# An antibody against a DUF1844 domain

The target, a DUF1844 domain-containing protein from an Omnitrophica bacterium, poses a mixed chemical problem. Its helices place greasy side chains beside acidic ones, while a neighbouring loop presents lysines and exposed backbone. An antibody Fv spanning this site has to accommodate all of them.

Target sequence: MNFALFISSLGMQALMHLGEVVNPLTNKKETDLKQAKQTIDILEILEKKTKGNLDKKEEQILRDILYETRMKYIEKAGQQK

Starting Fv: VH: QVQLVQSGAEVKKPGASVKVSCKASGYSFAFSEMHWVRQAPGQGLEWIGKIFPLFGYTHFNQKFEDRATLTVDRSTSTVYMELSSLRSEDTAVYYCAKSRSSYMRYWGQGTTVTVSS VL: DIQMTQSPSSLSASVGDRVTITCRTSGNVNNYLAWYQQKPGKAPKLLIYNANNLADAVPSRFSGSGSGTDYTLTISSLQPEDFATYYCQHSYSIPETFGGGTKVEIK

Structure prediction before any mutation:
């Protein structure tokens, strides 16, 4: 386990809660916006706490994960209105 | 914007393998699932499988699981679909498609694979 | 596997007609259902996602409805460019599957 794998796993967890990838235990999609938000909040905390301490690969992975999960969260939250 | 460009037509003999490429641009390649769908002449759409490029995780229609392989080259933003042990009924147009919100929003131009003796 | 049964398999209609195509699923797909249009020699085009959301740049004469196991695509006033084959597809679970298609032809 390294930092890139750790944040990538959190990114996958967020996408799972956003219904973007299947739950690997059931092979079915699910949506849990509360859990998605909590996972994104964790990624945001990691972004703050690691600022200035990431290599280029780690920084790009974290930036891409946050962008993709935030955009999907906004989209999914709009659909539930 | 989003573009999916597939490799050219292939003519193969029964028993051979074919490898079709799909080069992607215009989006974050690692975080979007890429699907493969085929269509035999005069027939409907058939889902082959998908890959999540970040980890290379794959899911397949059970019909193809023993013969289909999906791989990625993240440095070139390219997905490859290989189908082995080809038969005449594998003659089809093969499409790659990028999902958005679980739906195939962007499609490649299609690659015709003809399997004939 | 979730089976997708489209009805009818084909239909003939005139410009201006209201067209209704149905998709029945063998299990609940929880609105993870899409509709695609395909013209000969072309890749499919997404029309409707999440059962009832119109995709970008798709004319408002197209609409989707339904839930659970029963879904419908409606074309309120058929236009000349709408003669094509239409497919439903679920993305709820593995494997993802397509319906058999509905060919809409000129009467």
């Amino acid at each position: 386990m390294n930092f890139a794998l750790f944040i990538s796993s959190l990114g996958m967890q967020a996408l799972m809660h956003l219904g973007e990838v299947v739950n690997p235990l059931t092979n079915k999609k699910e949506t849990d916006l509360k859990q998605a938000k909590q996972t994104i909040d964790i990624l945001e905390i990691l972004e703050k706490k690691t600022k200035g301490n990431l290599d280029k690969k780690e920084e790009q992975i974290l930036r891409d994960i946050l962008y993709e999960t935030r955009m999907k969260y906004i989209e999914k939250a709009g659909q539930q209105k | 914007q989003v573009q999916l460009v597939q490799s050219g037509a292939e003519v193969k003999k029964p028993g051979a393998s074919v490898k079709v490429s799909c080069k992607a641009s215009g989006y974050s390649f690692a975080f979007s699932e890429m699907h493969w769908v085929r269509q035999a002449p005069g027939q409907g759409l058939e889902w082959i499988g998908k890959i999540f490029p970040l980890f290379g995780y794959t899911h397949f229609n059970q019909k193809f699981e023993d013969r289909a392989t999906l791989t990625v080259d993240r440095s070139t933003s390219t997905v490859y679909m290989e189908l082995s042990s080809l038969r005449s009924e594998d003659t089809a147009v093969y499409y790659c498609a990028k999902s958005r919100s679980s739906y195939m929003r962007y499609w490649g131009q299609g690659t015709t694979v003809t399997v004939s003796s | 596997d979730i089976q997708m049964t489209q009805s009818p398999s084909s239909l003939s209609a005139s410009v201006g007609d209201r067209v209704t195509i149905t998709c029945r699923t063998s299990g609940n797909v929880n609105n993870y259902l899409a509709w695609y249009q395909q013209k000969p020699g072309k890749a499919p085009k997404l029309l409707i996602y999440n059962a009832n959301n119109l995709a970008d740049a798709v004319p408002s004469r197209f609409s989707g409805s339904g839930s659970g196991t029963d879904y419908t695509l409606t074309i309120s006033s058929l236009q000349p460019e709408d003669f094509a084959t239409y497919y439903c597809q679920h993305s709820y679970s593995i494997p993802e599957t397509f319906g058999g298609g509905t060919k809409v032809e000129i009467k």

Every structure and outcome here is computed, and no binding has been measured. Numbering is sequential along each chain. Antibody residues and substitutions carry a heavy-chain or light-chain label; all other residues belong to the target.

## The helix faces and the lysine loop

What does light-chain Asn53Leu do, where the asparagine only grazes Gln79?

The modelled interface is essentially unchanged, so the starting design remains the running best. Leucine packs against Gln79, and heavy-chain Ser102 gains a backbone hydrogen bond to Glu20, without evident benefit.

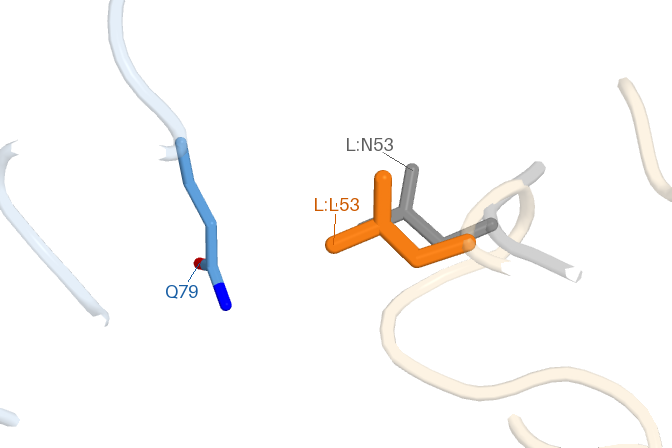
Light-chain Asn53Leu beside Gln79, with the old side chain gray, the new one orange and target residues blue. Dashes in these pictures mark polar contacts in a single prediction; the description keeps to bonds found in a majority of the models.

How does heavy-chain Ser101Thr + Ser102Asn with light-chain Tyr92Glu fare? The first serine hydrogen-bonds to Glu20 and Glu75, the second to Gly19 and Lys29. The tyrosine lies against Lys28 and pairs backbones with Lys29.

The modelled interface deteriorates. Most contacts survive, and the Glu20 bond passes to heavy-chain Asn102. Light-chain Glu92 forms no salt bridge despite the nearby lysines, so it may give up aromatic surface for little return.

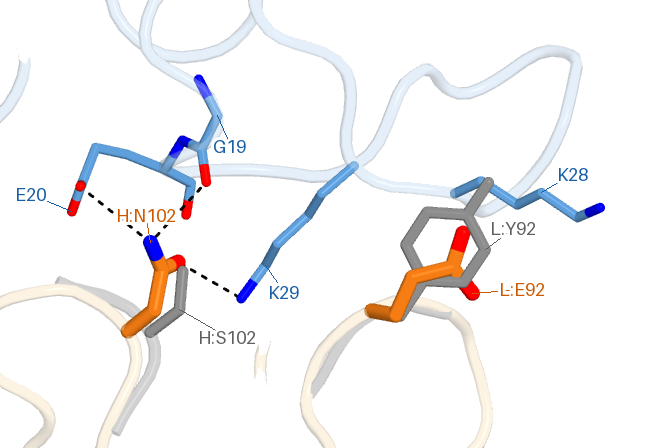
Heavy-chain Ser102Asn and light-chain Tyr92Glu with Gly19, Glu20, Lys28 and Lys29.

What follows from heavy-chain Phe31Leu with light-chain Tyr32Val + Glu96Gln? The phenylalanine covers Asp64, Ile65 and Glu68. The tyrosine rests on Lys29 and hydrogen-bonds to Thr31, while the glutamate brushes Lys29.

The modelled interface deteriorates sharply. Heavy-chain Leu31 shifts to Gly11, Leu15 and Ile65, and neither new light-chain residue holds a contact. Shrinking two rings probably leaves too much target surface uncovered.

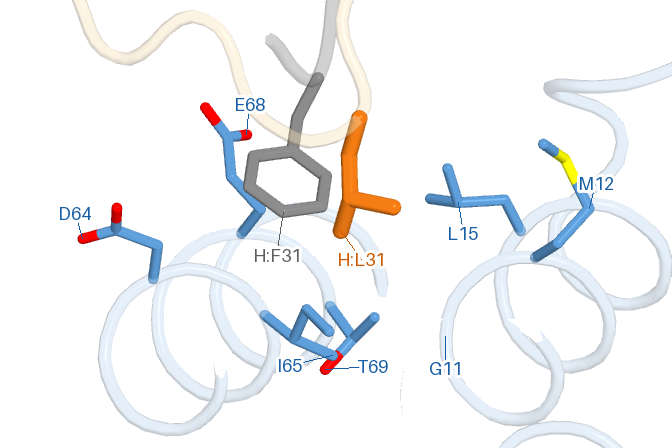
Heavy-chain Phe31Leu among Gly11, Met12, Leu15, Asp64, Ile65 and Glu68.

What about heavy-chain Leu54Phe + Tyr57His with light-chain Ile94Lys? The leucine skims Ser8 and the tyrosine sits on Met12. The isoleucine packs against Val22 and Asn27, pairing backbones with the latter.

This candidate's modelled interface deteriorates greatly. Heavy-chain Phe54 reaches Ala4, Leu5, Ser8 and Ile61, but heavy-chain His57 loses Met12. Light-chain Lys94 still packs, though it brings positive charge toward an already lysine-rich loop, a plausible cost.

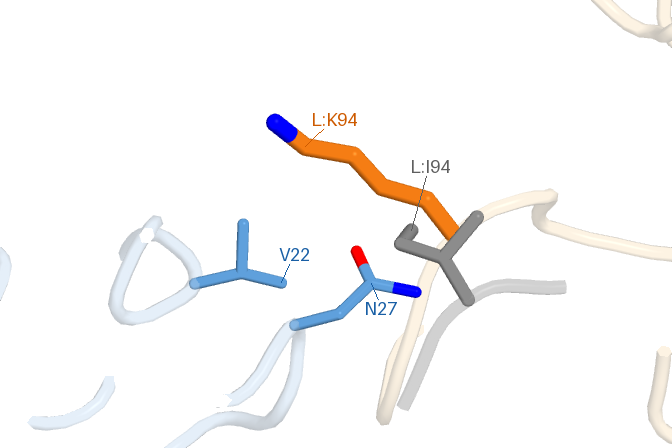
Light-chain Ile94Lys next to Val22 and Asn27.

How does the complex respond to heavy-chain Lys50Asp with light-chain Tyr92Asp + Ile94Leu? The lysine sits near the like-charged Lys29, and the light-chain pair holds Val22 and the stretch from Asn27 to Lys29.

The modelled interface deteriorates so far that no reliable binding geometry emerges. Acids facing lysines look complementary, but without a dependable structure the cause cannot be traced.

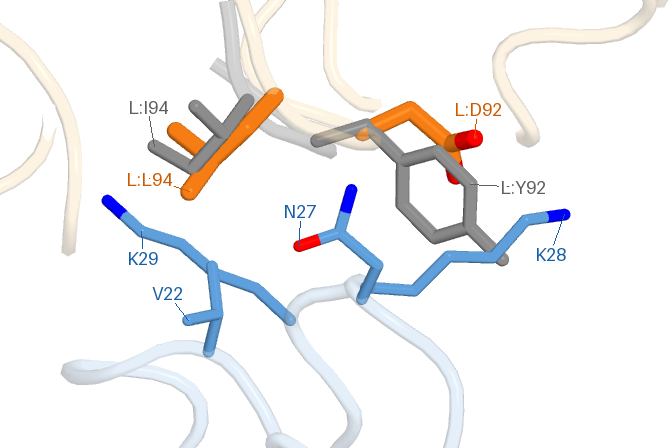
Light-chain Tyr92Asp + Ile94Leu with Val22, Asn27, Lys28 and Lys29.

What comes of heavy-chain Phe55Ser + Ser102Arg with light-chain Ser91His? The phenylalanine covers Ser8 and Met12. Both serines hydrogen-bond to Lys29, and the heavy-chain one also to Gly19.

Again the modelled interface deteriorates severely, leaving the placement uncertain. Crowding around Lys29 and lost cover over Met12 are both possible explanations.

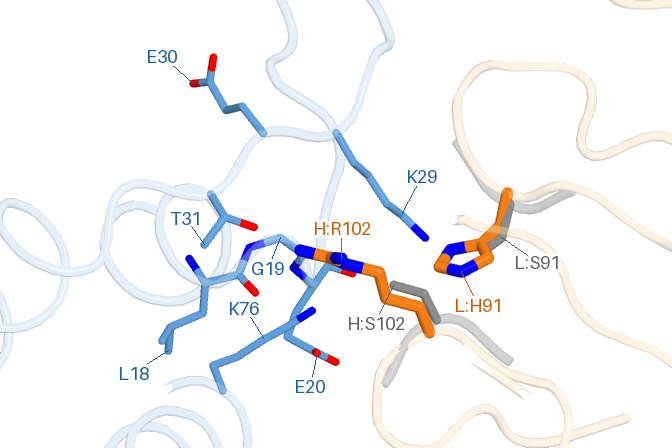
Heavy-chain Ser102Arg and light-chain Ser91His, overlaid on the earlier design's pose near Gly19, Glu20 and Lys29.

Where does heavy-chain Phe52Leu with light-chain Ser91Asn + Tyr92Leu lead? The phenylalanine spans Met12, Leu15 and Val21. The light-chain pair bonds to Lys29 through backbone, with the tyrosine also against Lys28.

The modelled interface deteriorates. Heavy-chain Leu52 retains only Met12, light-chain Leu92 leaves Lys28, and light-chain Ile94 releases Asn27. A new salt bridge from light-chain Glu96 to Lys29 apparently cannot offset these losses.

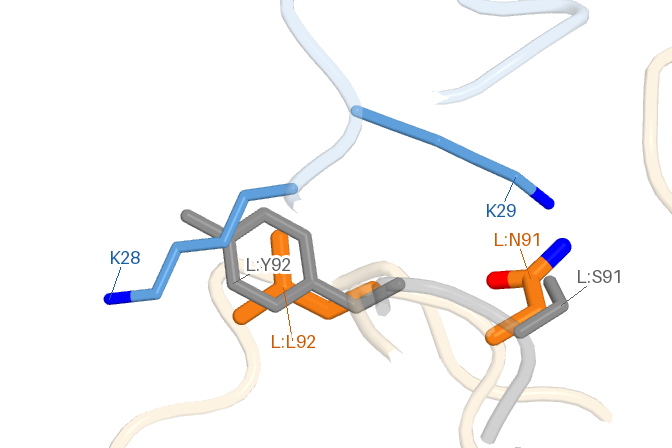
Light-chain Ser91Asn + Tyr92Leu beside Lys28 and Lys29.

What does heavy-chain Lys50Ile do alone, given that this lysine lies close to the positive Lys29?

The modelled interface deteriorates. Isoleucine makes no lasting contact, heavy-chain Ser102 loses its bond to Gly19, and light-chain Ile94 stops packing on Asn27. The lysine may help organize the surrounding loops despite the apparent repulsion.

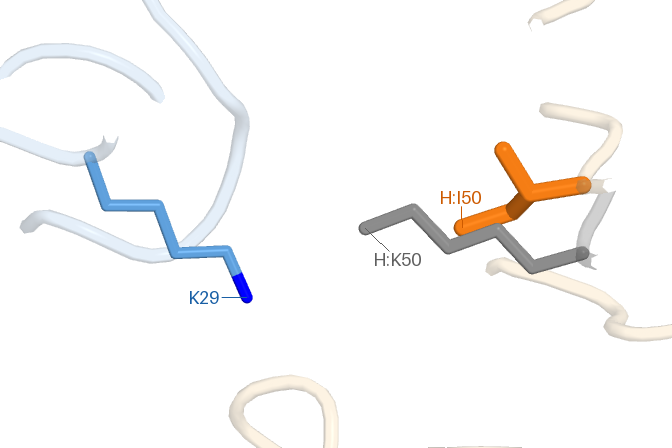
Heavy-chain Lys50Ile near Lys29.

## The acidic helix and the loop backbone

How does heavy-chain Ser32His + Leu54Phe with light-chain Ile94Val turn out? The serine has no steady partner, the leucine skims Ser8, and the isoleucine holds Val22 and Asn27.

The modelled interface improves, and this candidate becomes the running best. Heavy-chain His32 approaches Glu68 and Lys72, heavy-chain Phe54 packs on Ile65, and light-chain Val94 preserves the loop contacts. Heavy-chain Ser28 now bonds to Glu68 and heavy-chain Phe55 reaches Leu15, although heavy-chain Phe52 leaves Met12. Better seating on the helices may explain the gain, but no substitution is isolated, and heavy-chain Phe54 also appeared in a much poorer candidate.

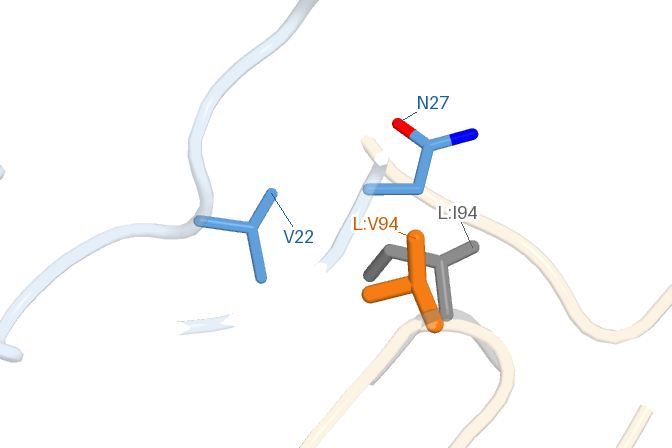
Light-chain Ile94Val with Val22 and Asn27.

What is the effect of heavy-chain Ser28Pro + Phe52Leu + Tyr57Val? The serine bonds to Glu68, the phenylalanine covers Leu15 and Val21, and the tyrosine rests on Met12.

Here the modelled interface deteriorates. Heavy-chain Pro28 touches Asp64, heavy-chain Val57 makes no stable contact, and heavy-chain Leu52 again reaches only Met12. Both candidates containing that leucine lose Leu15 and Val21 contact at this position, suggesting the ring's reach matters.

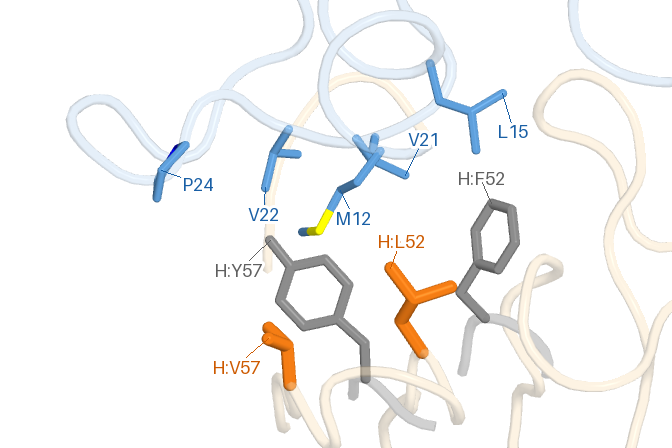
Heavy-chain Phe52Leu + Tyr57Val with Met12, Leu15, Val21, Val22 and Pro24.

What happens with heavy-chain Ser102Gly and light-chain Tyr92Val + Val94Ile? In the running best, the serine just grazes Lys29, the tyrosine holds Lys28 and Lys29, and the valine holds Val22 and Asn27.

The modelled interface deteriorates. Glycine still grazes Lys29, but light-chain Val92 keeps only the backbone pairing and light-chain Ile94 only Val22. A looser grip on Asn27 and Lys28 is the likely cost.

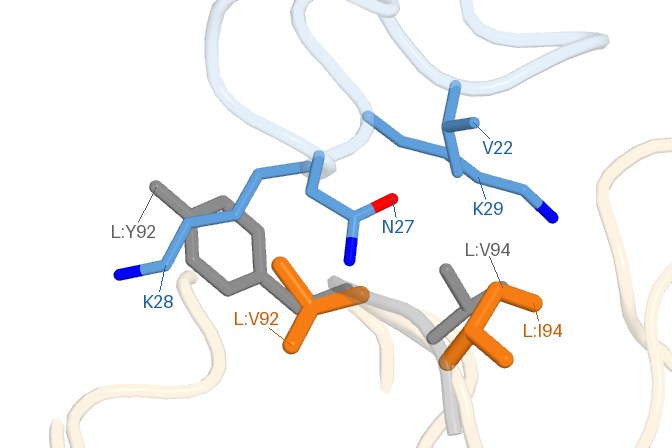
Light-chain Tyr92Val + Val94Ile facing Val22, Asn27, Lys28 and Lys29.

How much does light-chain Ser93Asn matter, where the serine nestles against Lys28?

The modelled interface deteriorates markedly. Asparagine only brushes Asn27 and Lys28. Farther away, heavy-chain Phe54 and Phe55 lose Ile65 and Leu15 respectively, and the Glu68 bond moves from heavy-chain Ser28 to heavy-chain His32. The larger side chain may fit poorly enough to shift the whole Fv.

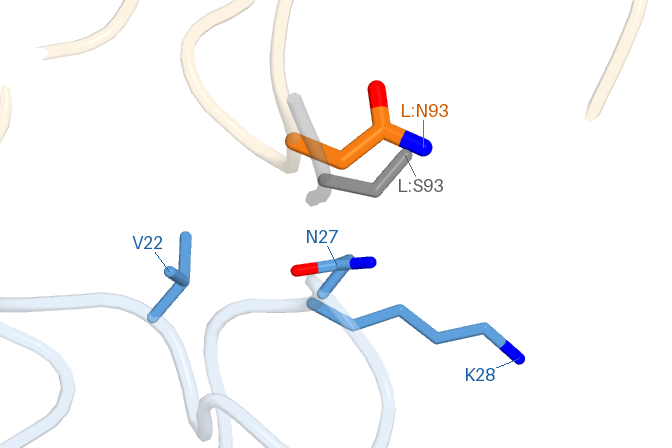
Light-chain Ser93Asn near Val22, Asn27 and Lys28.

What results from heavy-chain Arg100Lys with light-chain Asn50Gly + Tyr92Pro? The arginine forms a salt bridge with Glu75, the asparagine bonds to Gln79, and the tyrosine packs on Lys28 while pairing backbones with Lys29.

The modelled interface deteriorates drastically, with no trustworthy arrangement of the complex. Proline lacks an amide hydrogen and restricts the backbone, so it could disrupt the pairing, though the other substitutions may contribute.

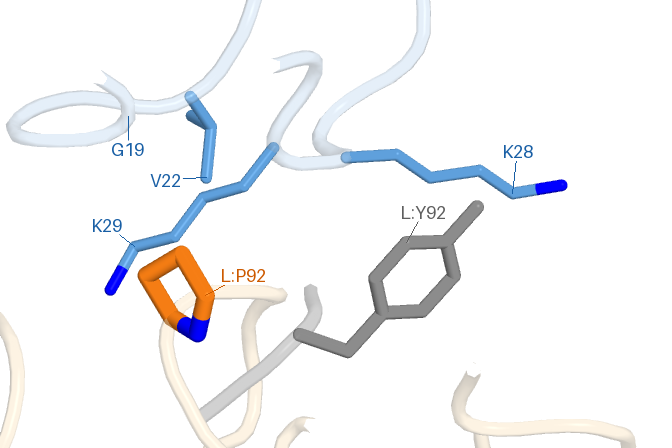
Light-chain Tyr92Pro, overlaid on the earlier design's pose beside Gly19, Val22, Lys28 and Lys29.

What does heavy-chain Ser28Lys change, given the serine's hydrogen bond to Glu68?

The modelled interface holds about level, and the running best stands. Lysine forms a salt bridge with Asp64 instead, apparently an even exchange of polar contacts.

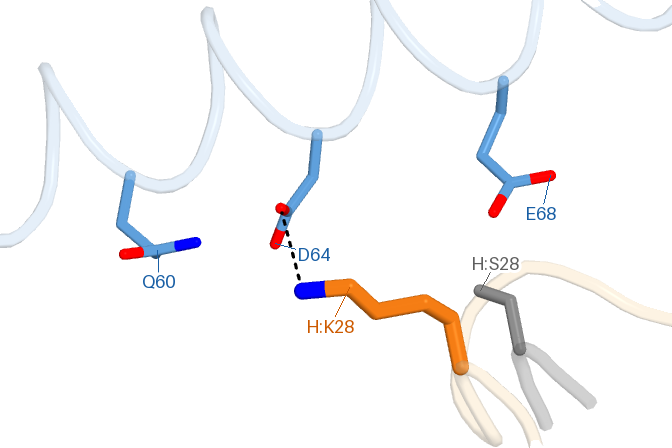
Heavy-chain Ser28Lys with Gln60, Asp64 and Glu68.

## Around Gly19 and the Met12 patch

How does light-chain Tyr32Trp perform, where the tyrosine lies against Lys29 and hydrogen-bonds to Thr31?

The modelled interface improves, making this the running best. Tryptophan packs on both Gly19 and Lys29. Glycine leaves its backbone exposed to a flat ring, and that broader cover seems to outweigh losing the Thr31 bond and the packing of light-chain Val94 on Val22.

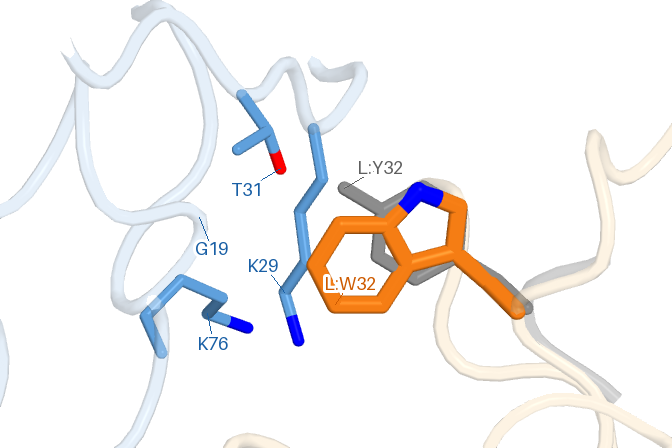
Light-chain Tyr32Trp among Gly19, Lys29, Thr31 and Lys76.

What about heavy-chain Glu33Phe, where the glutamate makes only glancing contact with Glu20 and Val21?

The modelled interface deteriorates steeply. The new ring packs on Val21, and some neighbours gain contacts, but heavy-chain Phe52 loses Val21 and heavy-chain Ser102 stops packing on Lys29. The ring may displace useful residues, and removing the acid may also upset the local charge balance.

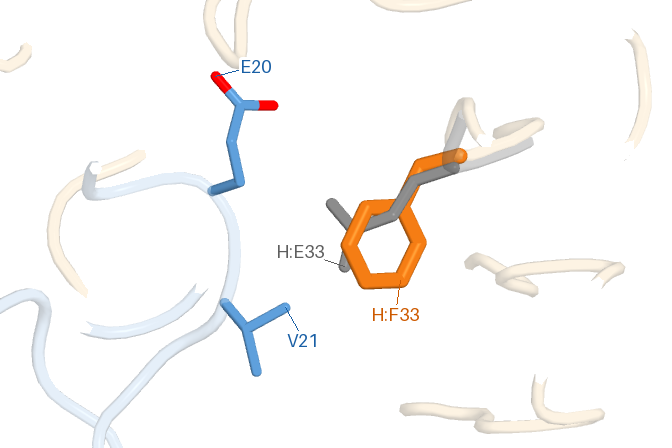
Heavy-chain Glu33Phe beside Glu20 and Val21.

How does heavy-chain Phe52Gly + Arg100Tyr with light-chain Val94Thr compare? These positions supply packing on Leu15 and Val21, the Glu75 salt bridge, and the hold on Asn27, respectively.

The modelled interface deteriorates by a wide margin. Glycine has no steady contact, tyrosine merely skims Glu75, and threonine hardly reaches Val22 or Asn27. Three anchors weaken together, so their separate costs are unknown.

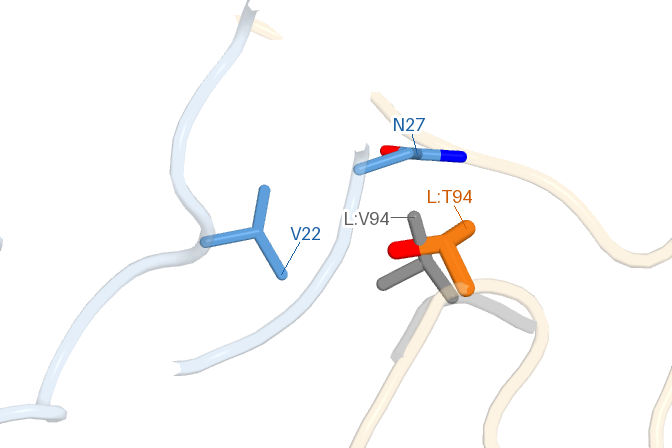
Light-chain Val94Thr near Val22 and Asn27.

What does heavy-chain Phe29Ile + Phe55Tyr + Tyr57Leu bring? The first phenylalanine has no steady target contact, the second covers Ser8, Met12 and Leu15, and the tyrosine now only brushes Pro24.

The modelled interface improves, and the candidate becomes the running best. Heavy-chain Tyr55 keeps the packing on Ser8 and Met12 and hydrogen-bonds to their backbone, though it leaves Leu15. Heavy-chain Ile29 stays off the target, heavy-chain Leu57 grazes Met12, and heavy-chain Ser28 loses Glu68. The added hydroxyl is a plausible source of the gain, but it is not tested alone.

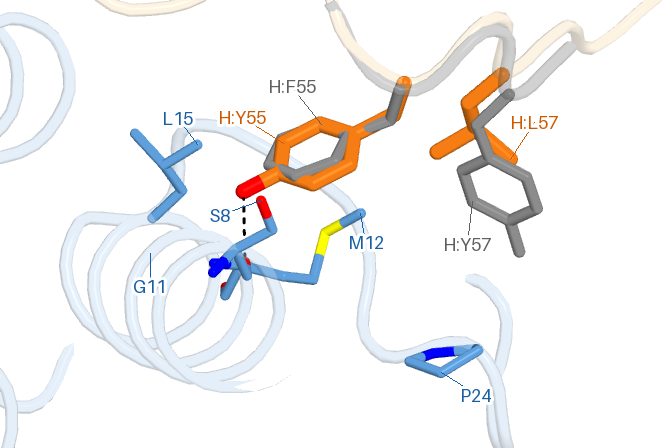
Heavy-chain Phe55Tyr + Tyr57Leu with Ser8, Gly11, Met12, Leu15 and Pro24.

## What the target asks of a binder

The best design overall carries heavy-chain Phe29Ile + Ser32His + Leu54Phe + Phe55Tyr + Tyr57Leu and light-chain Tyr32Trp + Ile94Val. Its modelled interface is confidently predicted and greatly improved over the start.

Its sequence: VH: QVQLVQSGAEVKKPGASVKVSCKASGYSIAFHEMHWVRQAPGQGLEWIGKIFPFYGLTHFNQKFEDRATLTVDRSTSTVYMELSSLRSEDTAVYYCAKSRSSYMRYWGQGTTVTVSS VL: DIQMTQSPSSLSASVGDRVTITCRTSGNVNNWLAWYQQKPGKAPKLLIYNANNLADAVPSRFSGSGSGTDYTLTISSLQPEDFATYYCQHSYSVPETFGGGTKVEIK

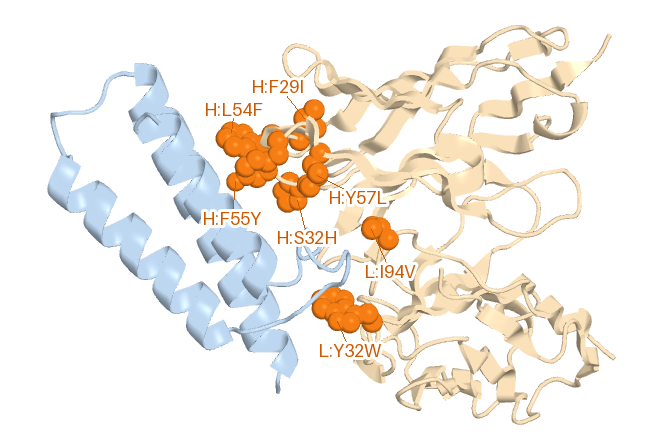
The final complex, with the target pale blue, the binder pale orange and side chains that differ from the start as orange spheres.

The predictions favor aromatic cover on the helices: heavy-chain Phe31 over Asp64, Ile65 and Glu68, heavy-chain Phe52 over Leu15 and neighbouring loop residue Val21, and heavy-chain Tyr55 over Ser8 and Met12. Polar partners complete this face, with heavy-chain His32 at Glu68, heavy-chain Arg100 and Ser101 at Glu75, and light-chain Asn50 at Gln79.

At the loop, they favor a broad ring, light-chain Trp32, across Gly19 and Lys29, with small heavy-chain Ser102 bonding to both. Light-chain Ser91, Tyr92, Ser93 and Val94 grip Asn27 to Lys29 through backbone bonds and close packing.

The single substitutions argue against asparagine at light-chain 93, a bulky ring at heavy-chain 33, and isoleucine in place of heavy-chain Lys50. Less directly, the combined candidates argue against shrinking the anchoring rings or adding acids simply because lysines are near. On this target, the predictions favor a close fit that keeps the loop's backbone pairing intact.